# Reshaping a minibinder against an ArsR-type helix-turn-helix protein

Our target is a cyanobacterial protein with an ArsR-type helix-turn-helix domain, a fold common in DNA-binding regulators. The site combines helices with neighbouring strands and the loop between them.

Here is the target, possibly one domain of the full protein: MQLTSTCDYLQLSPAALALMADFFKVLSEVSRLQIICCLKSGAKNVTQIIEATGLGQANVSKHLKLLAQAGIVTRTQQGVSVYYEIANPLLFEVCDLVCESLVAQMQQQNQQLEQLRAIKSAV

And here is our starting binder, 93 residues long: PFSFIRSMSFSEFMSAFERLLRRAVRRAGRADQAFDVFELLEGAFDDDGDDDEEFDSNIYALKEFFESTGASELFDLFLEYLDFYKARRRRAQ

Predicted starting complex, target first:
């Protein structure tokens, strides 16, 4: 992946940067990330999201409204049932990149701890 | 036959109606739809919109749901309160 070429195209107007900041602000909540994660397997109604996340009904409803307002999920009605799904699955690629970065950071920290433990154990 | 509901505030009616709805959906084995149905009912009171297809579609979906669960009287109760609520709001404007 060419991270530098992606960054080179981020010459955005102040208005575009504000939209980008708002998008990330919506993602910066554990409950909303849990909802996004459970939708990776497909569309779900509120009851199914509650079961998958363990979150309370009011919490799920509030966050789904915020996610829908931000364009992160789409709401589809089938009869009386209402389903939510991720509007653009490219969101999962963003989340995967963040996870990969965090894993790499944790592996570096673990290697540093292993080196320290080896020094402490030297006789 | 539903004249007593006209003394109820919106929150009083919706709280009482939710209890009736939950009993009806449980009896019909449809309890997993209770939240979605209640949200559609509640949303019908946000009627400052137009006579749009979404409102009409939601009303028809609710009618079909209440008929399929054997709870058509609850739908009649809902419609009577909805009409009363809308008339009351127009007078306040």
């Amino acid at each position: 992946m060419q991270l530098t070429s992606t960054c080179d195209y981020l010459q955005l107007s102040p208005a575009a940067l504000a939209l980008m900041a708002d998008f990330f602000k919506v993602l910066s909540e554990v409950s909303r990330l849990q909802i996004i994660c459970c939708l990776k397997s497909g569309a779900k109604n509120v009851t199914q999201i509650i079961e998958a996340t363990g979150l309370g009904q009011a919490n799920v409803s509030k966050h789904l409204k915020l996610l829908a307002q931000a364009g992160i999920v789409t709401r589809t009605q089938q009869g009386v049932s209402v389903y939510y799904e991720i509007a653009n699955p490219l969101l999962f690629e963003v989340c995967d990149l963040v996870c990969e970065s965090l894993v790499a950071q944790m592996q570096q920290q673990n290697q540093q701890l292993e080196q320290l433990r080896a020094i402490k154990s030297a006789v | 036959p539903f004249s007593f509901i006209r003394s109820m505030s919106f929150s009083e009616f919706m709280s009482a109606f939710e209890r009736l709805l939950r009993r009806a959906v449980r009896r019909a084995g449809r309890a997993d739809q209770a939240f979605d149905v209640f949200e559609l009912l509640e949303g019908a009171f946000d009627d400052d919109g137009d006579d749009d297809e979404e409102f009409d579609s939601n009303i028809y979906a609710l009618k079909e749901f209440f008929e399929s669960t054997g709870a058509s009287e609850l739908f009649d109760l809902f419609l009577e309160y909805l009409d009363f609520y809308k008339a009351r709001r127009r007078r306040a404007q």

Every structure and every effect on binding here comes from computation, with nothing measured. Each round makes swaps in the template, our best design so far.

## Round 1: P1S and F35D

The binder's P1 has no stable target contact, while F35, on helix 3, rests against the target's V46 and Q57. Basically, the pair pushes predicted binding downward, and we keep the template. No reliable pose emerges. Losing the ring's packing may hurt, but we cannot separate the swaps.

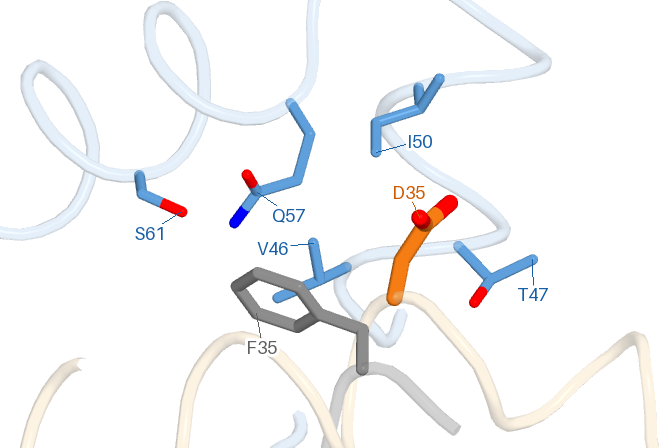
F35D near target V46, T47, I50, Q57 and S61, with the old side chain gray, the new one orange and target residues blue. Throughout, dashed lines are the polar contacts of just the one model drawn; a bond that most other predictions lack is treated as absent in the text.

## Round 2: S11D and Q33E

S11, on helix 2, sits off the interface, and Q33, on helix 3, hydrogen-bonds to the target's S81. Predicted binding by this variant resembles the template's, so neither swap stays. D11 remains uninvolved, and E33 keeps the bond, which either side chain can accept.

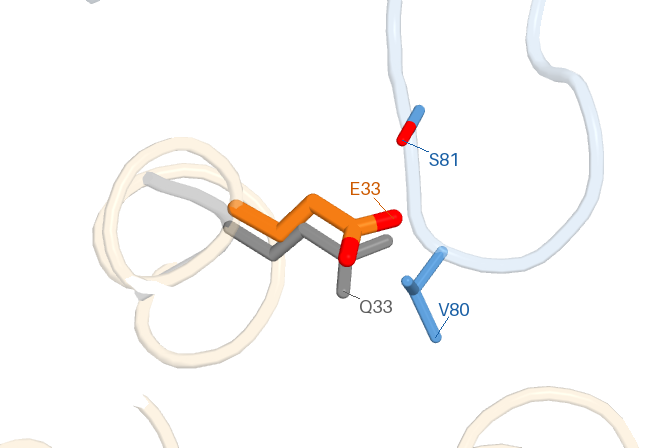
Q33E beside target V80 and S81.

## Round 3: E54Y and L62H

On helix 4, E54 has no lasting contact and L62 grazes the target's V80. Binding after these swaps is predicted to fall, and we discard them. Without a dependable pose, the contacts offer no explanation.

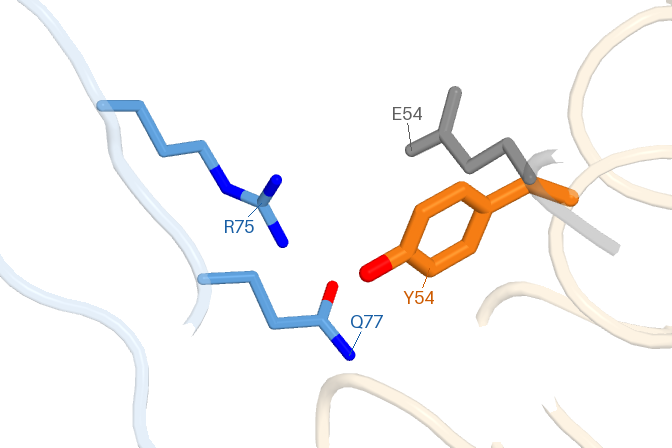
E54Y, laid onto the earlier design's pose, near target R75 and Q77.

## Round 4: F35D and E42D

We again replace the ring lying against the target's V46 and Q57, and also shorten E42, a helix 3 residue without a stable contact. Basically, modelled binding goes down, so the template stands. The pose is again uncertain. F35D is the shared suspect, though neither round isolates it.

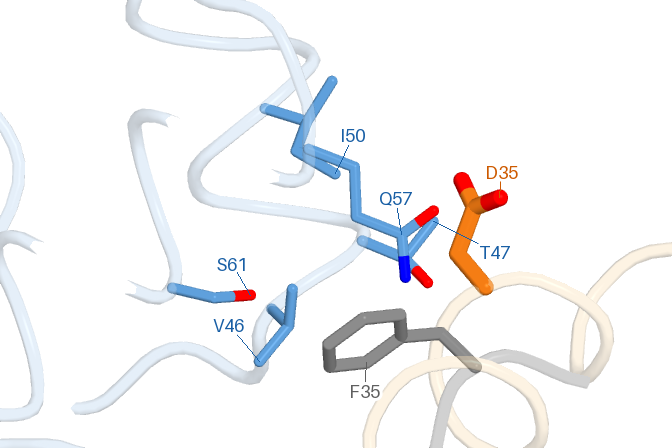
F35D near target V46, T47, I50, Q57 and S61.

## Round 5: D36S

D36, on helix 3, packs against the target's S81 and V82 and hydrogen-bonds to V82's backbone. The variant's predicted binding trails the template's, and we drop it. No pose is trustworthy; serine may lack the reach or charge to anchor here.

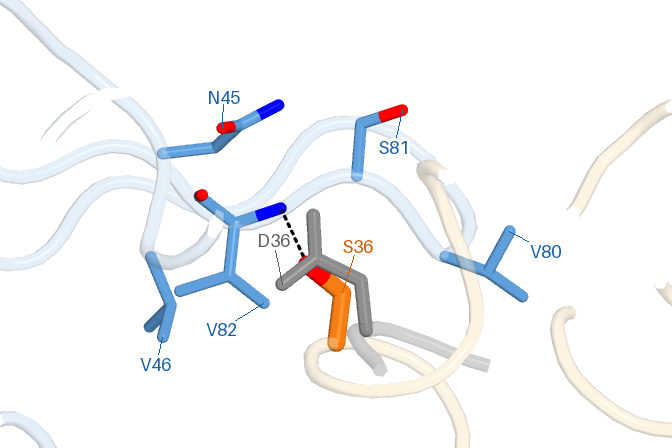
D36S near target N45, V46, V80, S81 and V82.

## Round 6: F38M and E39H

Neither of these helix 3 residues holds a consistent contact. Predicted binding after the swaps is greatly improved, and this becomes our template.

M38 lies against the target's Q57. H39 nestles among its V46, S61, V82 and Y84, hydrogen-bonding to S61 and Y84. A ring with polar nitrogens plausibly suits this mix of greasy surfaces and hydroxyls, although we cannot credit either swap alone.

The neighbours rearrange too. D36 trades its bond to the target's V82 backbone for bonds to the V46 and T47 backbone and the T47 side chain. Q33 lets go of the target's S81, and F35 of its V46.

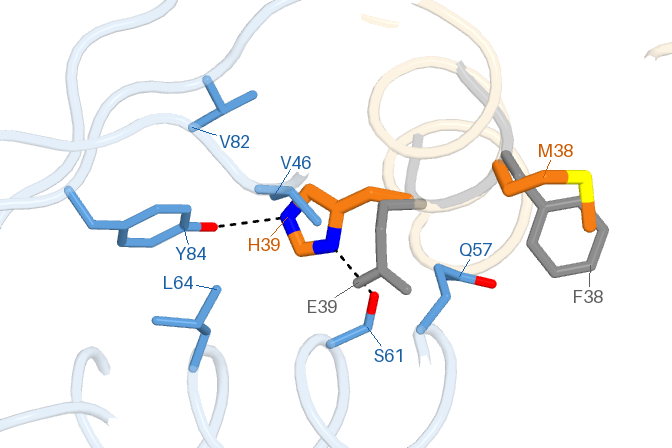
E39H and F38M, with the old binder laid onto the new pose, among target V46, Q57, S61, L64, V82 and Y84.

## Round 7: D32E

D32, on helix 3, now only brushes the target's T47. Basically, the swap leaves predicted binding where it is, and we pass on it. E32 bonds to T47 through its backbone, which needs no particular side chain.

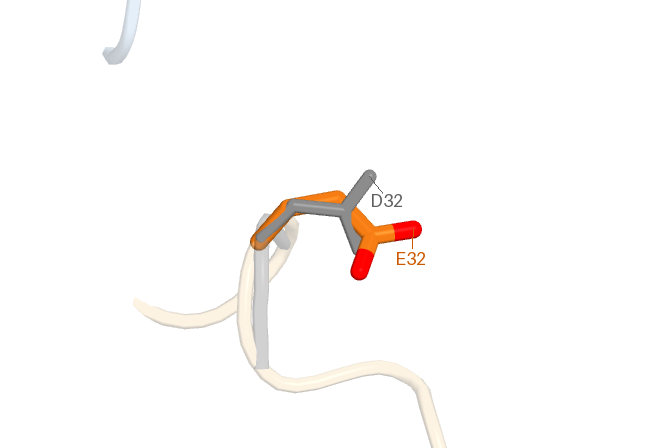
D32E, with no target residue near enough to draw.

## Round 8: D48Q

The binder's loop residue D48 hydrogen-bonds to the target's Q69. Modelled binding by the variant matches the template's, so D48 stays. Q48 merely skims the target's K65 and Q69, suggesting the bond is dispensable.

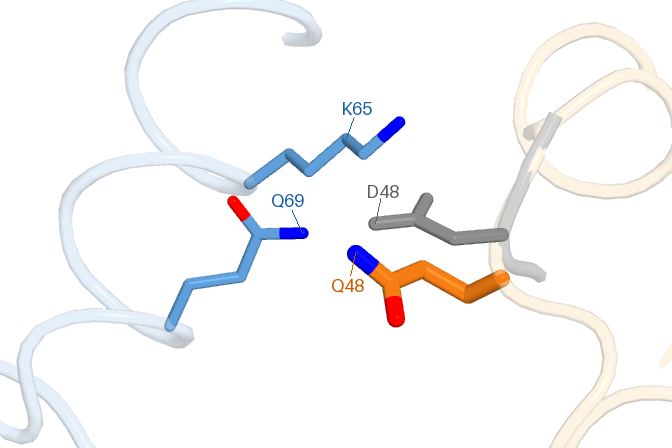
D48Q beside target K65 and Q69.

## Round 9: K63R

K63, on helix 4, makes no persistent contact. Predicted binding after the swap is essentially unchanged, and we keep lysine. Arginine preserves the charge and likewise stays off the interface.

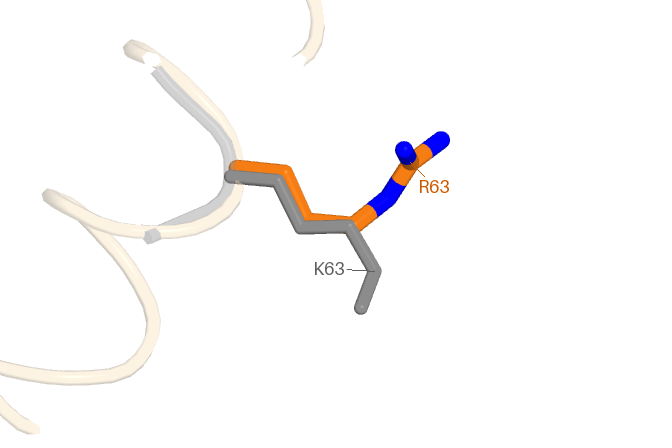
K63R, with no target residue within drawing range.

## Round 10: N58A

N58, on helix 4, hydrogen-bonds to the target's Q77. Basically, N58A pushes predicted binding upward, and we carry it forward.

The alanine hardly meets Q77, but the binder's S57 gains a backbone hydrogen bond to it. Elsewhere, the binder's E42 stops packing against the target's A58. Perhaps the small, helix-friendly side chain lets helix 4 settle more comfortably against the strand.

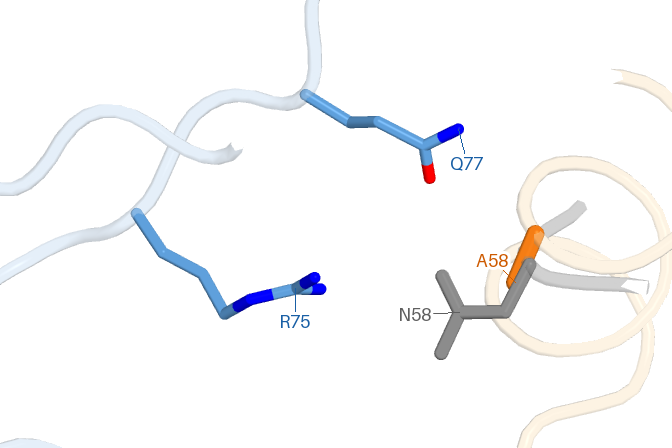
N58A near target R75 and Q77.

## Round 11: A61S

A61, on helix 4, sits against the target's loop residues G79 and V80. The variant's computed binding resembles the template's, so alanine remains. The new serine hydrogen-bonds to the target's Q77 and G79 backbone but gives up packing on V80, possibly an even trade.

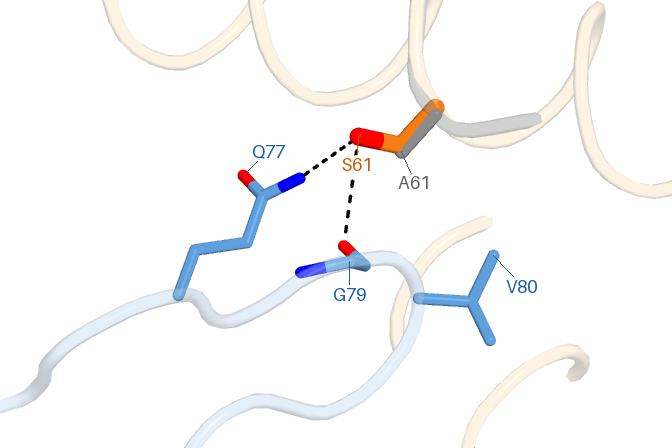
A61S beside target Q77, G79 and V80.

## Round 12: D50L

D50, in a binder loop, has no regular target partner. Predicted binding after D50L is about the same, and we set it aside. Leucine grazes the target's R75 while the binder's E54 stops packing there, so little seems gained.

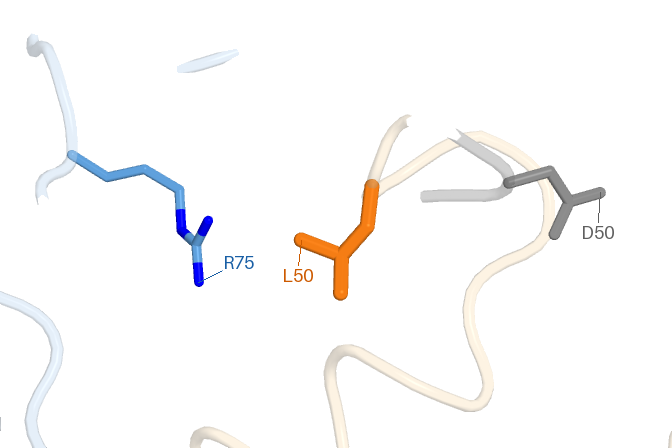
D50L near target R75, with the old binder laid onto the new pose.

## Round 13: D46S

The binder's loop residue D46 packs against the target's K65 and forms a salt bridge with it. Basically, predicted binding holds level, and the template stands. Serine hydrogen-bonds to K65 instead, apparently an adequate substitute.

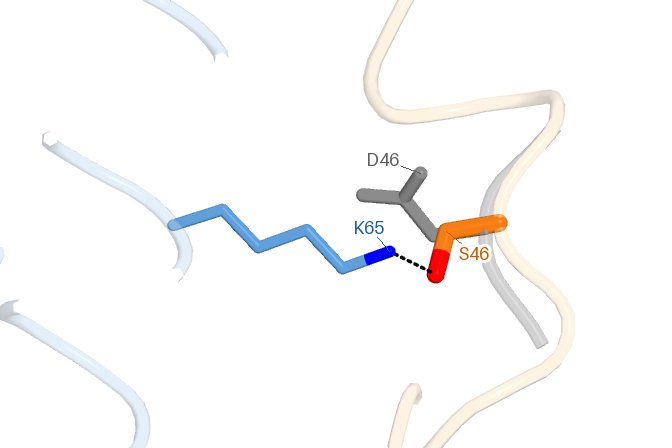
D46S beside target K65.

## Round 14: D36Q

D36 now packs against the target's N45 and S81, and hydrogen-bonds to T47, S81 and the backbone of V46 and T47. The variant's predicted binding falls far behind the template's, and we reject it.

Glutamine still bonds to T47 and S81 but loses the backbone bonds and the N45 packing. V46 and T47 begin a helix, where free backbone amides welcome a negative charge. Aspartate probably has the length and charge to cap it, which both glutamine and serine lack.

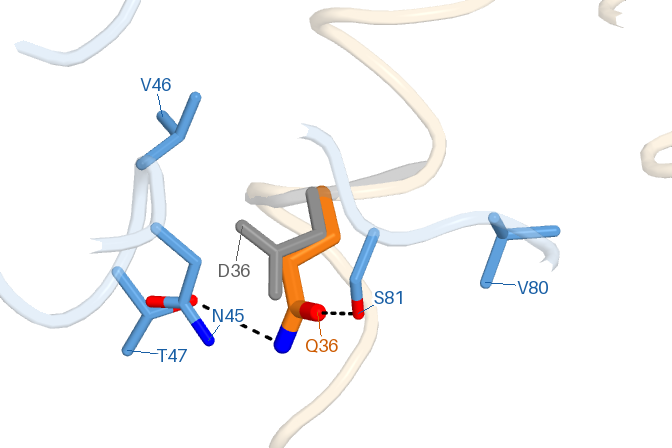
D36Q among target N45, V46, T47, V80 and S81.

## Round 15: E54A

E54 now lies against the target's R75 in a salt bridge. Modelled binding after E54A is roughly unchanged, so glutamate stays. Alanine only brushes the target's R75 and Q77; the bridge may be worth little because water competes for both charges.

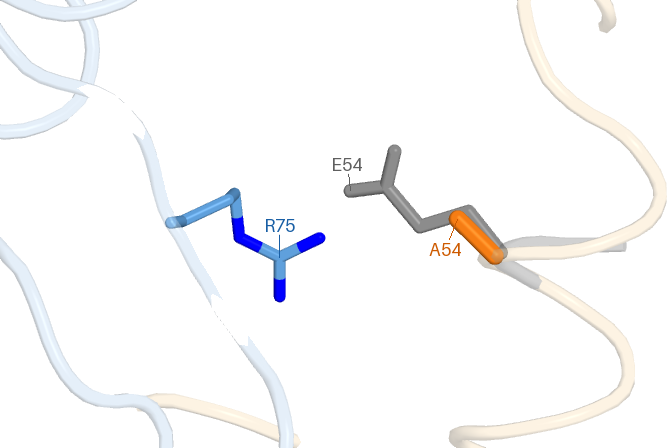
E54A near target R75.

## Round 16: F35D

This time the swap comes alone, and F35 rests against the target's I50 and Q57. Basically, F35D pushes predicted binding upward, giving us a new template.

D35 keeps both partners, and M38's packing against the target's Q57 is reinforced. Why aspartate helps is not obvious, though removing the ring may make room. The earlier losses involved extra swaps and a template where F35 touched the target's V46. Possibly the ring becomes expendable once H39 covers that residue.

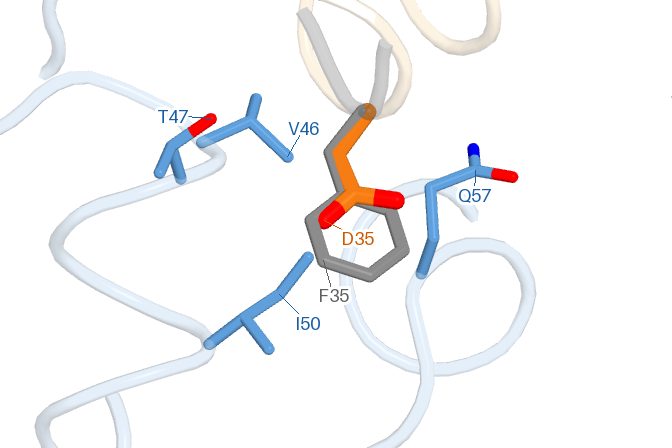
F35D near target V46, T47, I50 and Q57.

## Round 17: E42Q

E42 now hydrogen-bonds to the target's Q57. Predicted binding by the variant is on a par with the template's, and we leave E42 in place. Glutamine bonds to the target's Q57 and S61, suggesting the charge is optional.

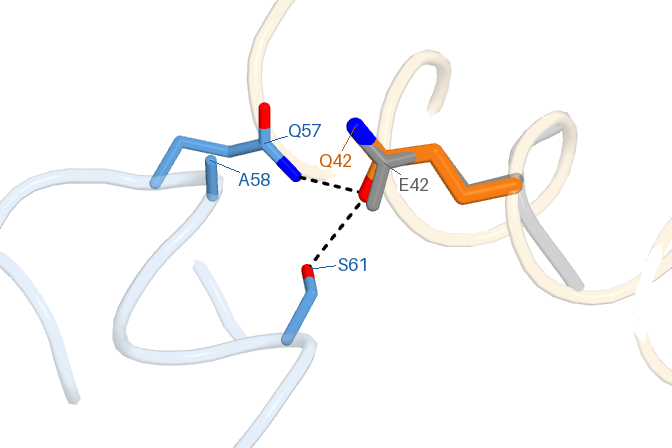
E42Q beside target Q57, A58 and S61.

## Round 18: D50L

We revisit D50, still without a stable contact, in the updated template. Predicted binding is again about the same, so the swap is not kept. As before, leucine skims the target's R75 while E54's packing there disappears.

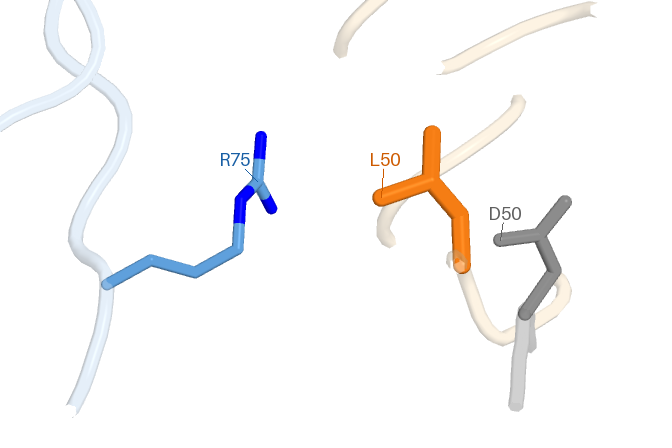
D50L near target R75.

## What this target wants

Our best design carries F35D, F38M, E39H and N58A. It is predicted to bind far better than the start, with a confidently modelled interface.

Here is its sequence: PFSFIRSMSFSEFMSAFERLLRRAVRRAGRADQADDVMHLLEGAFDDDGDDDEEFDSAIYALKEFFESTGASELFDLFLEYLDFYKARRRRAQ

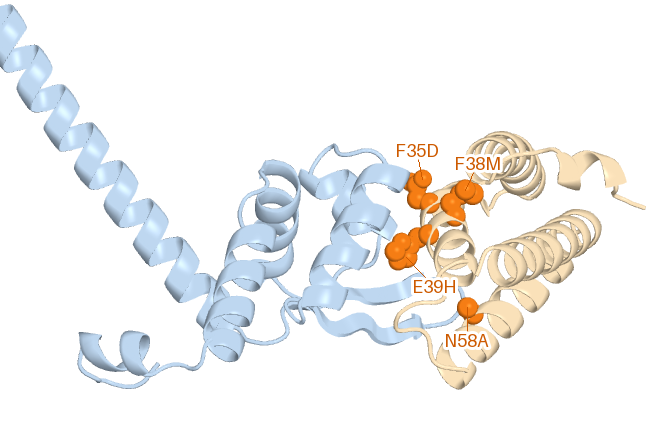
The final complex, with the target pale blue, the binder pale orange and side chains that differ from the start as orange spheres.

The predictions favor an interface centred on binder helix 3. They want aspartate at 36, bonding to the target's V46 and T47 backbone. They favor histidine at 39, reaching the target's S61 and Y84, together with methionine at 38 against its Q57. With that pair present, aspartate beats phenylalanine at 35.

The binder's V37, L40 and F65 offer hydrophobic packing to the target's V80, though none was varied. On helix 4, the predictions prefer alanine to asparagine at 58, with neighbouring S57 bonding to the target's Q77, and accept either alanine or serine at 61.

They discourage replacing D36 with serine or glutamine, and pairing E54Y with L62H. Extra hydrogen bonds at binder positions 42 and 61 bring no predicted gain, and the salt bridges from 46 and 54 each look dispensable.